The binder studied here covers a largely greasy patch on its target, built from strands and the loops beside them, with a short helical stretch at one edge and a few charged residues around the rim. The target is inositol monophosphatase from Bartonella washoeensis, and the chain shown may be only one domain of it.

Target sequence: MIENNKKKQYLHLVFGGELKNLNSNQFRNPDDLDVVGIFADYQSAHEAWQAKAQSSVDNALQRYYIVDLHQFLDPETGDAE

The middle of the patch is formed by Leu13, Phe15, Val35 and Ile38 on strands, with Tyr65 and Val67 close by. Loop residues Leu11, Phe27, Leu33, Leu69 and Leu73 extend the nonpolar surface, and His70, Gln71 and Phe72 form the helical edge. Charge comes from Lys20, Asp31, Asp32 and Asp68. A binder must therefore fill greasy space while placing its polar groups with care.

The binder is a helical miniprotein.

Starting binder sequence: SNKSSLSGKEAVEVLLGLLAKALKRGASADELVQVLKNNRDIFHEMSVMDRAILIKDFLKVVKKNGRELDIFKFIDEAKKV

The predicted pose of the binder on its target:
């Protein structure tokens, strides 16, 4: 219930790659980036993220992220749309 | 081109081209954000979906060029344009 606040329909980008080190947000090799896709609901994005995180458990530096593009692209930091 | 009347697809193509050109010349994340700021008239009229597509396709450009980029800085700052 707490996590299901208003069942958002936002656009979520899932991507990942191998970080240079555990203290960095920079990727070691951009040509190894994995641009997974844009998802119209958080559940679909979370499932894609989870599958990728599970497939990369042997490499602690391989990281995947869910990025909410509505919040990232709203020039007034309010609702996207 | 008529920047104020571009279709969503044309807007993505124009901005993606400018970002790709800047990336090839060694632009930093801050300089790439400046490209968006210099073209706010196009960027702010784009739909949320087209802005998401622009970011996704730009990440594919980053991957293809192999150029290091602080991707999170770019995305975080693009949210403030």

In this starting design, helix 3 and helix 4 did most of the work. On helix 3, Ala52, Lys56 and Leu59 lay along the target's strands, while Arg51 and Lys63 hydrogen-bonded to target backbone. On helix 4, the binder's Ile71 and Phe72 filled the region around the target's Phe15 and Phe27. Between the helices, the binder's Glu68 paired with the target's Lys20.

Every structure and every binding effect below was computed, not measured, and would need laboratory work to confirm. Each mutant was compared with the working design, meaning the best version so far, and replaced it only if its predicted binding was better.

## L59A

The mutant carried one substitution, L59A, in the middle of helix 3. Computed binding went down sharply, and the working design stayed as it was. Leu59 had rested against the target's Phe15. The model gave no reliable placement for the mutant, so no new contacts can be read for Ala59. Alanine is much smaller than leucine, and the likely reason for the drop is lost nonpolar contact with Phe15.

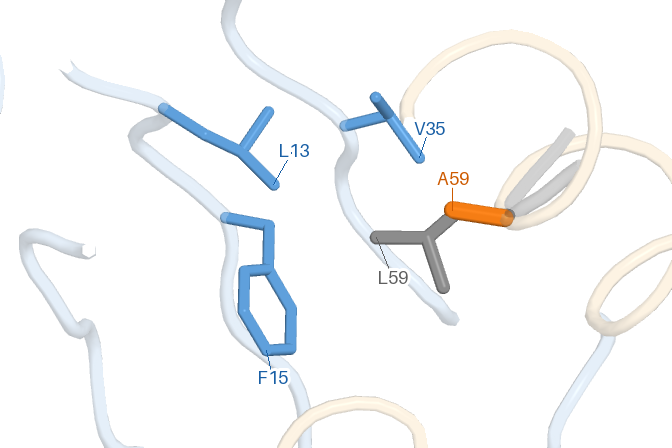
Close-up of L59A laid onto the earlier design's pose, with the old side chain in gray, the new one in orange and the target's Leu13, Phe15 and Val35 in blue. Only one of the repeated predictions is pictured each time, with dashes for its possible hydrogen bonds; the text goes by what most predictions agree on, which may be fewer bonds.

## A52F with K79I

This mutant combined A52F on helix 3 with K79I near the end of helix 4. The pair was strongly disfavored by the calculation, and neither substitution was kept. Ala52 had sat against the target's Ile38 and Leu69, and Lys79 against Gln71 and Phe72. The mutant's position on the target could not be predicted with confidence. Phenylalanine is far bulkier than alanine, so crowding at position 52 may have contributed, but K79I also removed a positive charge, and the two effects cannot be separated.

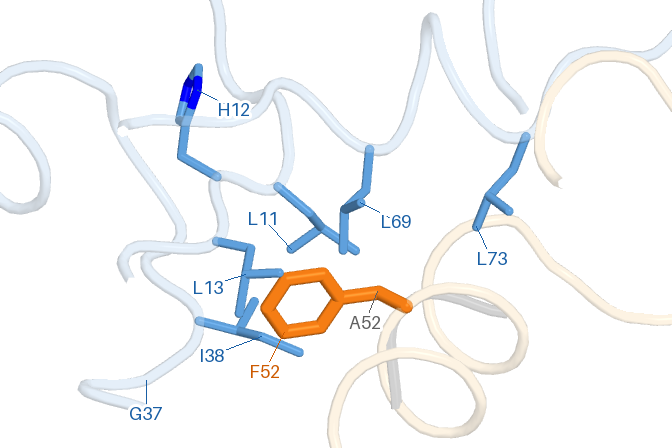
Close-up of A52F laid onto the earlier design's pose, with the target's Leu11, His12, Leu13, Gly37, Ile38, Leu69 and Leu73.

## I71V with F72E

Here two neighbors on helix 4 changed together: I71V and F72E. The modelled interaction became much weaker, so the working design was unchanged. Ile71 had touched the target's Phe15, Phe27 and Leu33, while the binder's Phe72 had touched Phe15, Asn25, Phe27 and Tyr65. The new arrangement was too uncertain to interpret. Glutamate puts a negative charge where an aromatic ring had met mostly aromatic residues, a plausible source of the loss, though I71V also trimmed a nonpolar side chain.

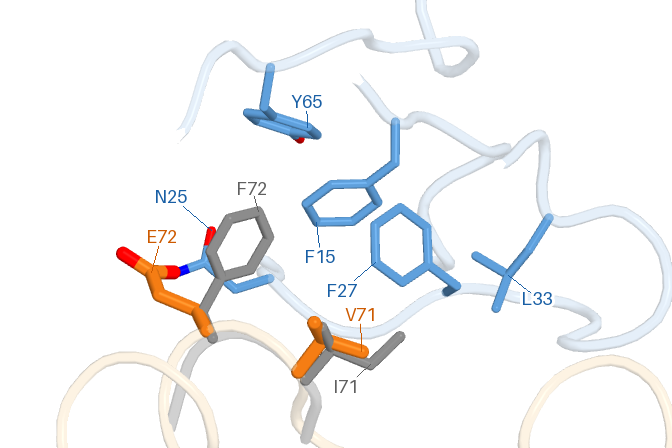
Close-up of F72E and I71V laid onto the earlier design's pose, with the target's Phe15, Asn25, Phe27, Leu33 and Tyr65.

## M49Q with R67N

The substitutions were M49Q on helix 3 and R67N in the loop before helix 4. Together they were predicted to destabilize the complex severely, and both were dropped. Met49 had lain against the target's Leu11, whereas Arg67 had made only marginal contact with Pro30. No dependable pose emerged for the mutant. Exchanging nonpolar methionine for polar glutamine beside a leucine probably hurt, but the pair leaves R67N's share unknown.

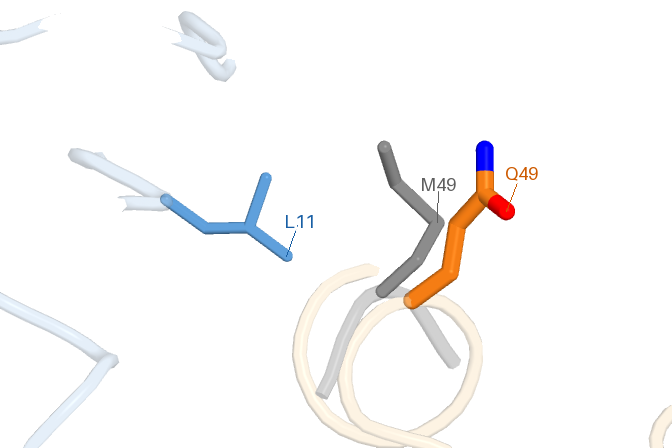
Close-up of M49Q, with the target's Leu11.

## F43L with K79E

This mutant joined F43L on helix 2 to K79E on helix 4. Computed binding went down, plainly but less drastically than in the mutants above, and the working design was retained. Phe43 had rested on the target's Leu73; Leu43 made no lasting contact. Glu79 still touched Gln71 and Phe72, as Lys79 had. The smaller side chain at 43 may explain its lost contact, while the reversed charge at 79 could also have mattered. The pair does not show which cost more.

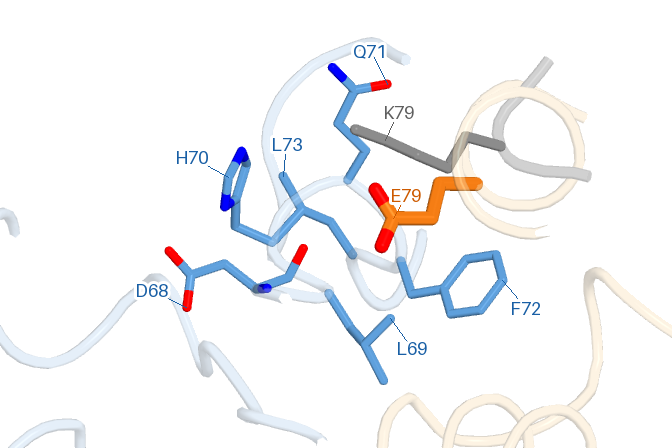
Close-up of K79E, with the target's Asp68, Leu69, His70, Gln71, Phe72 and Leu73.

## E68L with F72M

E68L in the loop was paired with F72M on helix 4. The calculation disfavored this combination heavily, and the working design carried on without it. Glu68 had formed a salt bridge with the target's Lys20, which leucine cannot do. The binder's Phe72 had filled the space around Phe15, Asn25, Phe27 and Tyr65, and methionine brings no aromatic ring to that site. The mutant's pose was unreliable, so the loss can be assigned only to the pair.

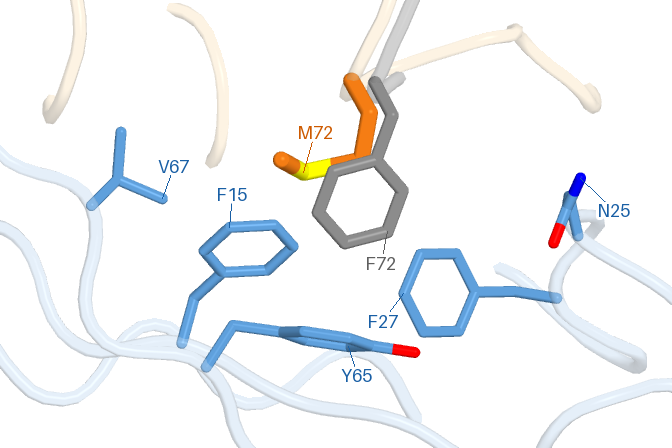
Close-up of F72M, with the target's Phe15, Asn25, Phe27, Tyr65 and Val67.

## M49E with F72D

M49E on helix 3 and F72D on helix 4 each replaced a nonpolar side chain with an acid. Predicted binding collapsed, and neither change was carried forward. Before them, Met49 had covered the target's Leu11, and the binder's Phe72 had met Phe15, Asn25, Phe27 and Tyr65. The model could not place the mutant convincingly. Negative charge is a poor match for these mostly nonpolar surroundings, which probably explains at least part of the result.

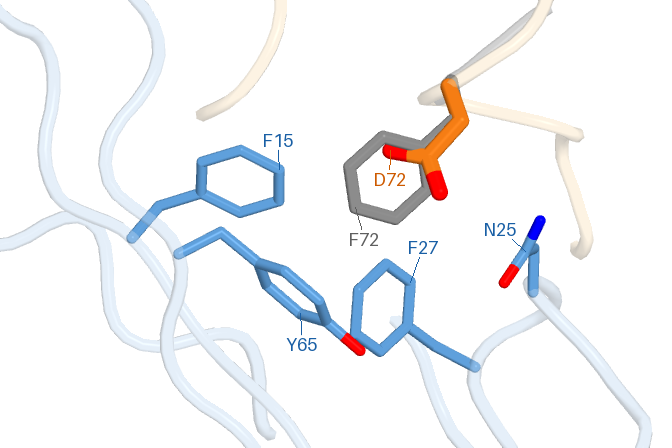
Close-up of F72D laid onto the earlier design's pose, with the target's Phe15, Asn25, Phe27 and Tyr65.

## F72H with I75A

Two helix 4 positions changed: F72H and I75A. The complex was predicted to be strongly destabilized, leaving the working design in place. The binder's Phe72 had occupied the aromatic region at Phe15, Phe27 and Tyr65, beside Asn25, and Ile75 had touched the target's own Phe72. The mutant had no trustworthy pose. Histidine is aromatic but more polar than phenylalanine, and alanine is smaller than isoleucine; either change could have weakened nonpolar contact.

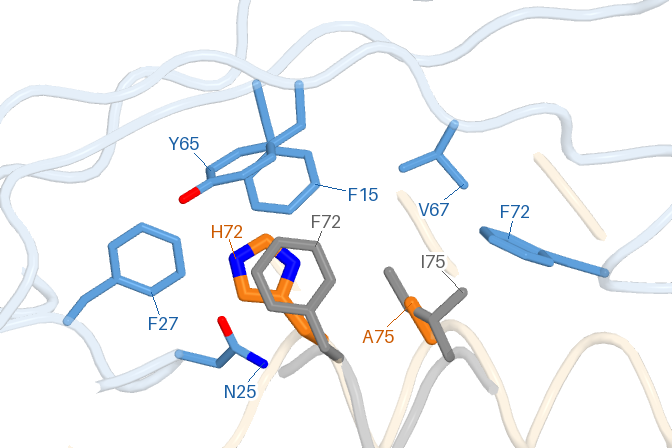
Close-up of F72H and I75A laid onto the earlier design's pose, with the target's Phe15, Asn25, Phe27, Tyr65, Val67 and Phe72.

## I71L

The single substitution I71L exchanged one nonpolar side chain for another of the same size on helix 4. The modelled interaction grew weaker, a plain loss rather than a collapse, and Ile71 was kept. It had touched the target's Phe15, Phe27 and Leu33. Leu71 held on to Phe27 and Leu33 but lost Phe15. Since size and polarity barely changed, the difference probably lies in the side chain's shape.

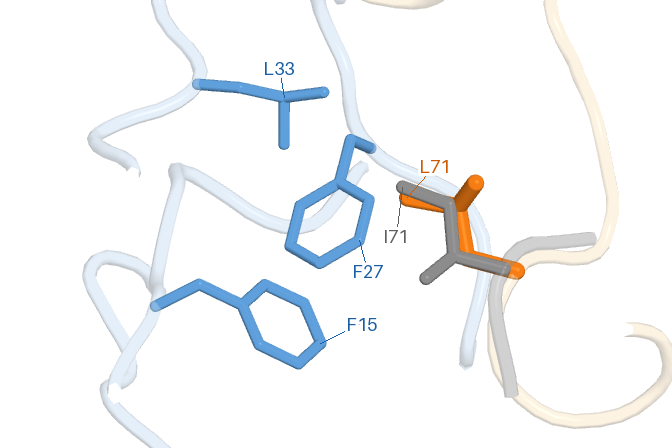
Close-up of I71L, with the target's Phe15, Phe27 and Leu33.

## K63R with E68V

This mutant brought together K63R at the end of helix 3 and E68V in the following loop. Computed binding fell steeply, and both original residues remained. Lys63 had lain against the target's Asp31 and Leu33 and hydrogen-bonded to the backbone of Leu33. Glu68 had paired with Lys20. The mutant's placement was not dependable. Arginine preserves the positive charge at 63, but valine cannot replace the salt bridge at 68, so E68V is the easier change to blame, though not a proven culprit.

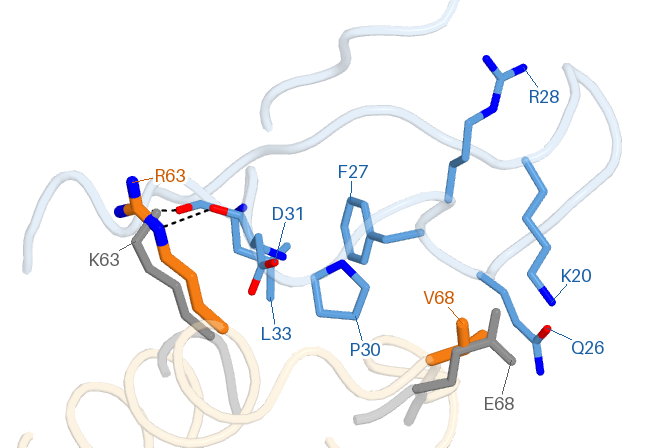
Close-up of K63R and E68V, with the target's Lys20, Gln26, Phe27, Arg28, Pro30, Asp31 and Leu33.

## V48H with R51V

On helix 3, V48H was combined with R51V. The pair was predicted to be severely destabilizing, and the working design did not change. Val48 had rested against the target's Leu11 and His70. Arg51 had lain on Leu73 and hydrogen-bonded to its backbone. No firm pose was available for the mutant. Valine's side chain cannot form that hydrogen bond, which may account for some of the loss; the effect of V48H alone remains unknown.

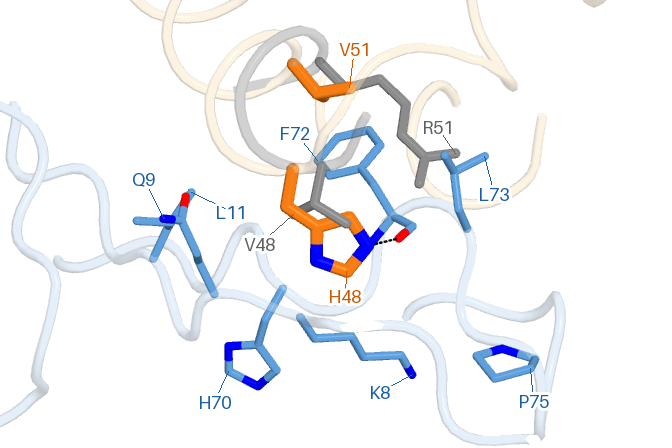
Close-up of V48H and R51V, with the target's Lys8, Gln9, Leu11, His70, Phe72, Leu73 and Pro75.

## V48Y with K60L

V48Y and K60L, both on helix 3, were introduced together. Computed binding went up, and both substitutions entered the working design. Val48 had touched the target's Leu11 and His70; Tyr48 instead lay against Leu73. At position 60, both lysine and leucine rested on Val35. The larger aromatic at 48 and the nonpolar side chain at 60 both suit greasy neighbors, but the gain belongs to the pair, since neither was tested alone.

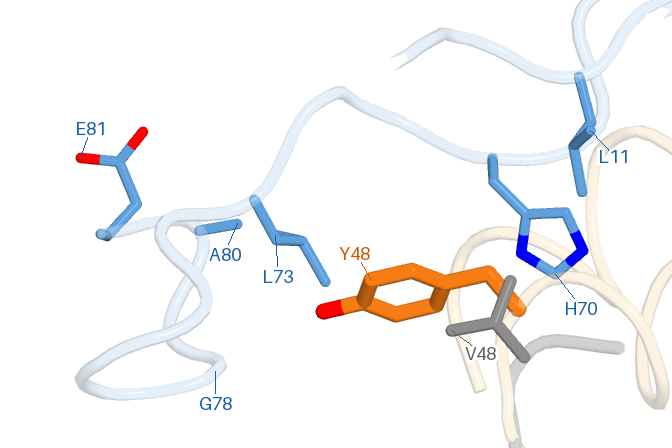
Close-up of V48Y, with the target's Leu11, His70, Leu73, Gly78, Ala80 and Glu81.

## R67I

R67I, in the loop before helix 4, was the only substitution in this mutant. It was favored by the calculation and joined the working design. The direct contacts explain little: both Arg67 and Ile67 only grazed the target's Pro30. Elsewhere, the binder's Tyr48 gained contact with the target's Phe72. How a change at 67 would produce that is unclear.

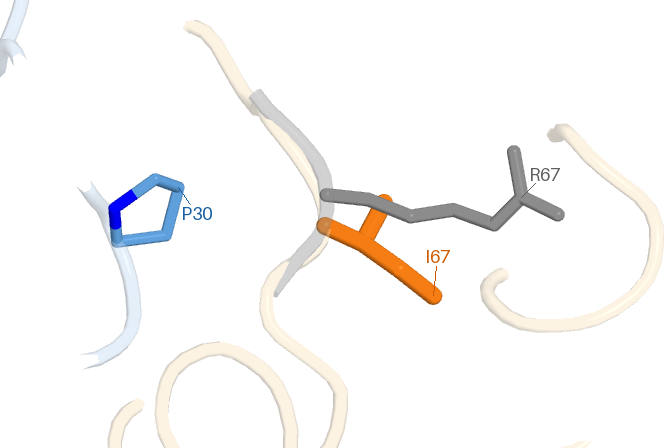
Close-up of R67I, with the target's Pro30.

## G66A with F72V

This mutant paired G66A in the loop with F72V on helix 4. The interaction was modelled as far weaker, and the working design kept Gly66 and Phe72. Residue 66 had only slight contact with the target's Pro30 and Asp31, before and after. In the working design, the binder's Phe72 had met Phe15, Phe27 and Tyr65; Val72 met Asn25 and Tyr65. Ile75 gained Phe15, but Lys56 lost Leu13 and Lys63 lost a hydrogen bond to the backbone of Asp31. Valine's smaller size fits the lost contacts at 72, although G66A may have contributed.

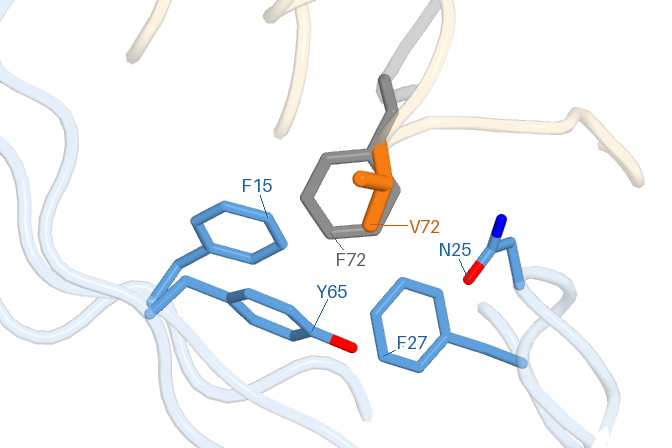
Close-up of F72V, with the target's Phe15, Asn25, Phe27 and Tyr65.

## F72Y

F72Y kept an aromatic ring on helix 4 and added a hydroxyl group. Even so, it was predicted to destabilize the complex greatly, and it was not adopted. The binder's Phe72 had touched the target's Phe15, Phe27 and Tyr65. The mutant could not be positioned reliably. With no other substitution present, the loss belongs to this one, and the added polar group is the likely problem in such nonpolar company.

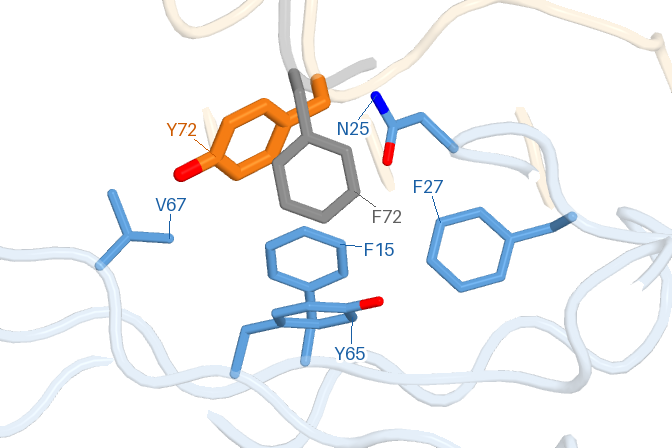
Close-up of F72Y, with the target's Phe15, Asn25, Phe27, Tyr65 and Val67.

## D30E with E45S

Both substitutions, D30E and E45S, lay on helix 2. Computed binding improved, and the working design took them on. None of the old or new side chains had a steady contact with the target, so the interface does not explain the gain. D30E preserved a negative charge and E45S removed one, but their separate effects were not tested.

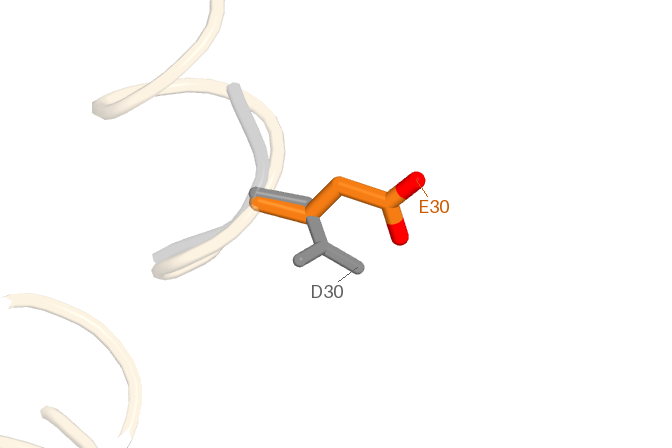
Close-up of D30E, with no target residue close enough to be drawn.

## The finished design

The best design overall carried V48Y, K60L, R67I, D30E and E45S. Its computed binding was far better than that of the starting design, and its predicted interface was confident.

Final binder sequence: SNKSSLSGKEAVEVLLGLLAKALKRGASAEELVQVLKNNRDIFHSMSYMDRAILIKDFLLVVKKNGIELDIFKFIDEAKKV

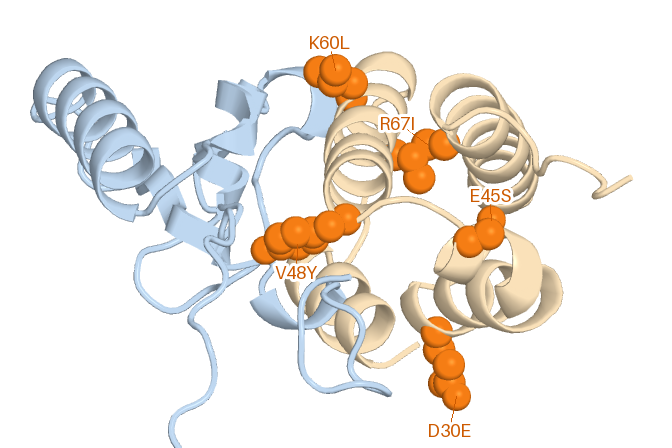
The whole final complex, with the target in pale blue, the binder in pale orange and the side chains that differ from the start as orange spheres.

## What this target wants from a binder

The predictions favor a nonpolar core on helices 3 and 4. Position 72 is the most demanding: phenylalanine was preferred over every replacement tried, whether acidic, polar, smaller or aromatic with a hydroxyl. Only tyrosine was tested there alone, but the pattern is consistent. Position 71 favors isoleucine over leucine, and position 59 needs more bulk than alanine. At 49, methionine beside the target's Leu11 looks worth keeping, since both polar replacements came with large losses, though always alongside another change.

Around this core, the predictions favor tyrosine at 48 and leucine at 60 as a pair. In the final model, Tyr48 reached Tyr10, Leu11, Leu69, Phe72 and Leu73 of the target and hydrogen-bonded to the backbone of Leu11 and Leu69. Isoleucine at 67 was favored on its own, for reasons the contacts leave open.

Polar groups appear most useful where they have a partner. Arg51 and Lys63 hydrogen-bonded to target backbone, Glu68 paired with Lys20, and in the final model Lys79 paired with Asp68. Mutants that changed these residues were all predicted to bind worse, but always with a second substitution present, so keeping them is sensible rather than proven. What to avoid, on this evidence, is charge or added polarity at 72, a small side chain at 59, and, more tentatively, a bulky one at 52.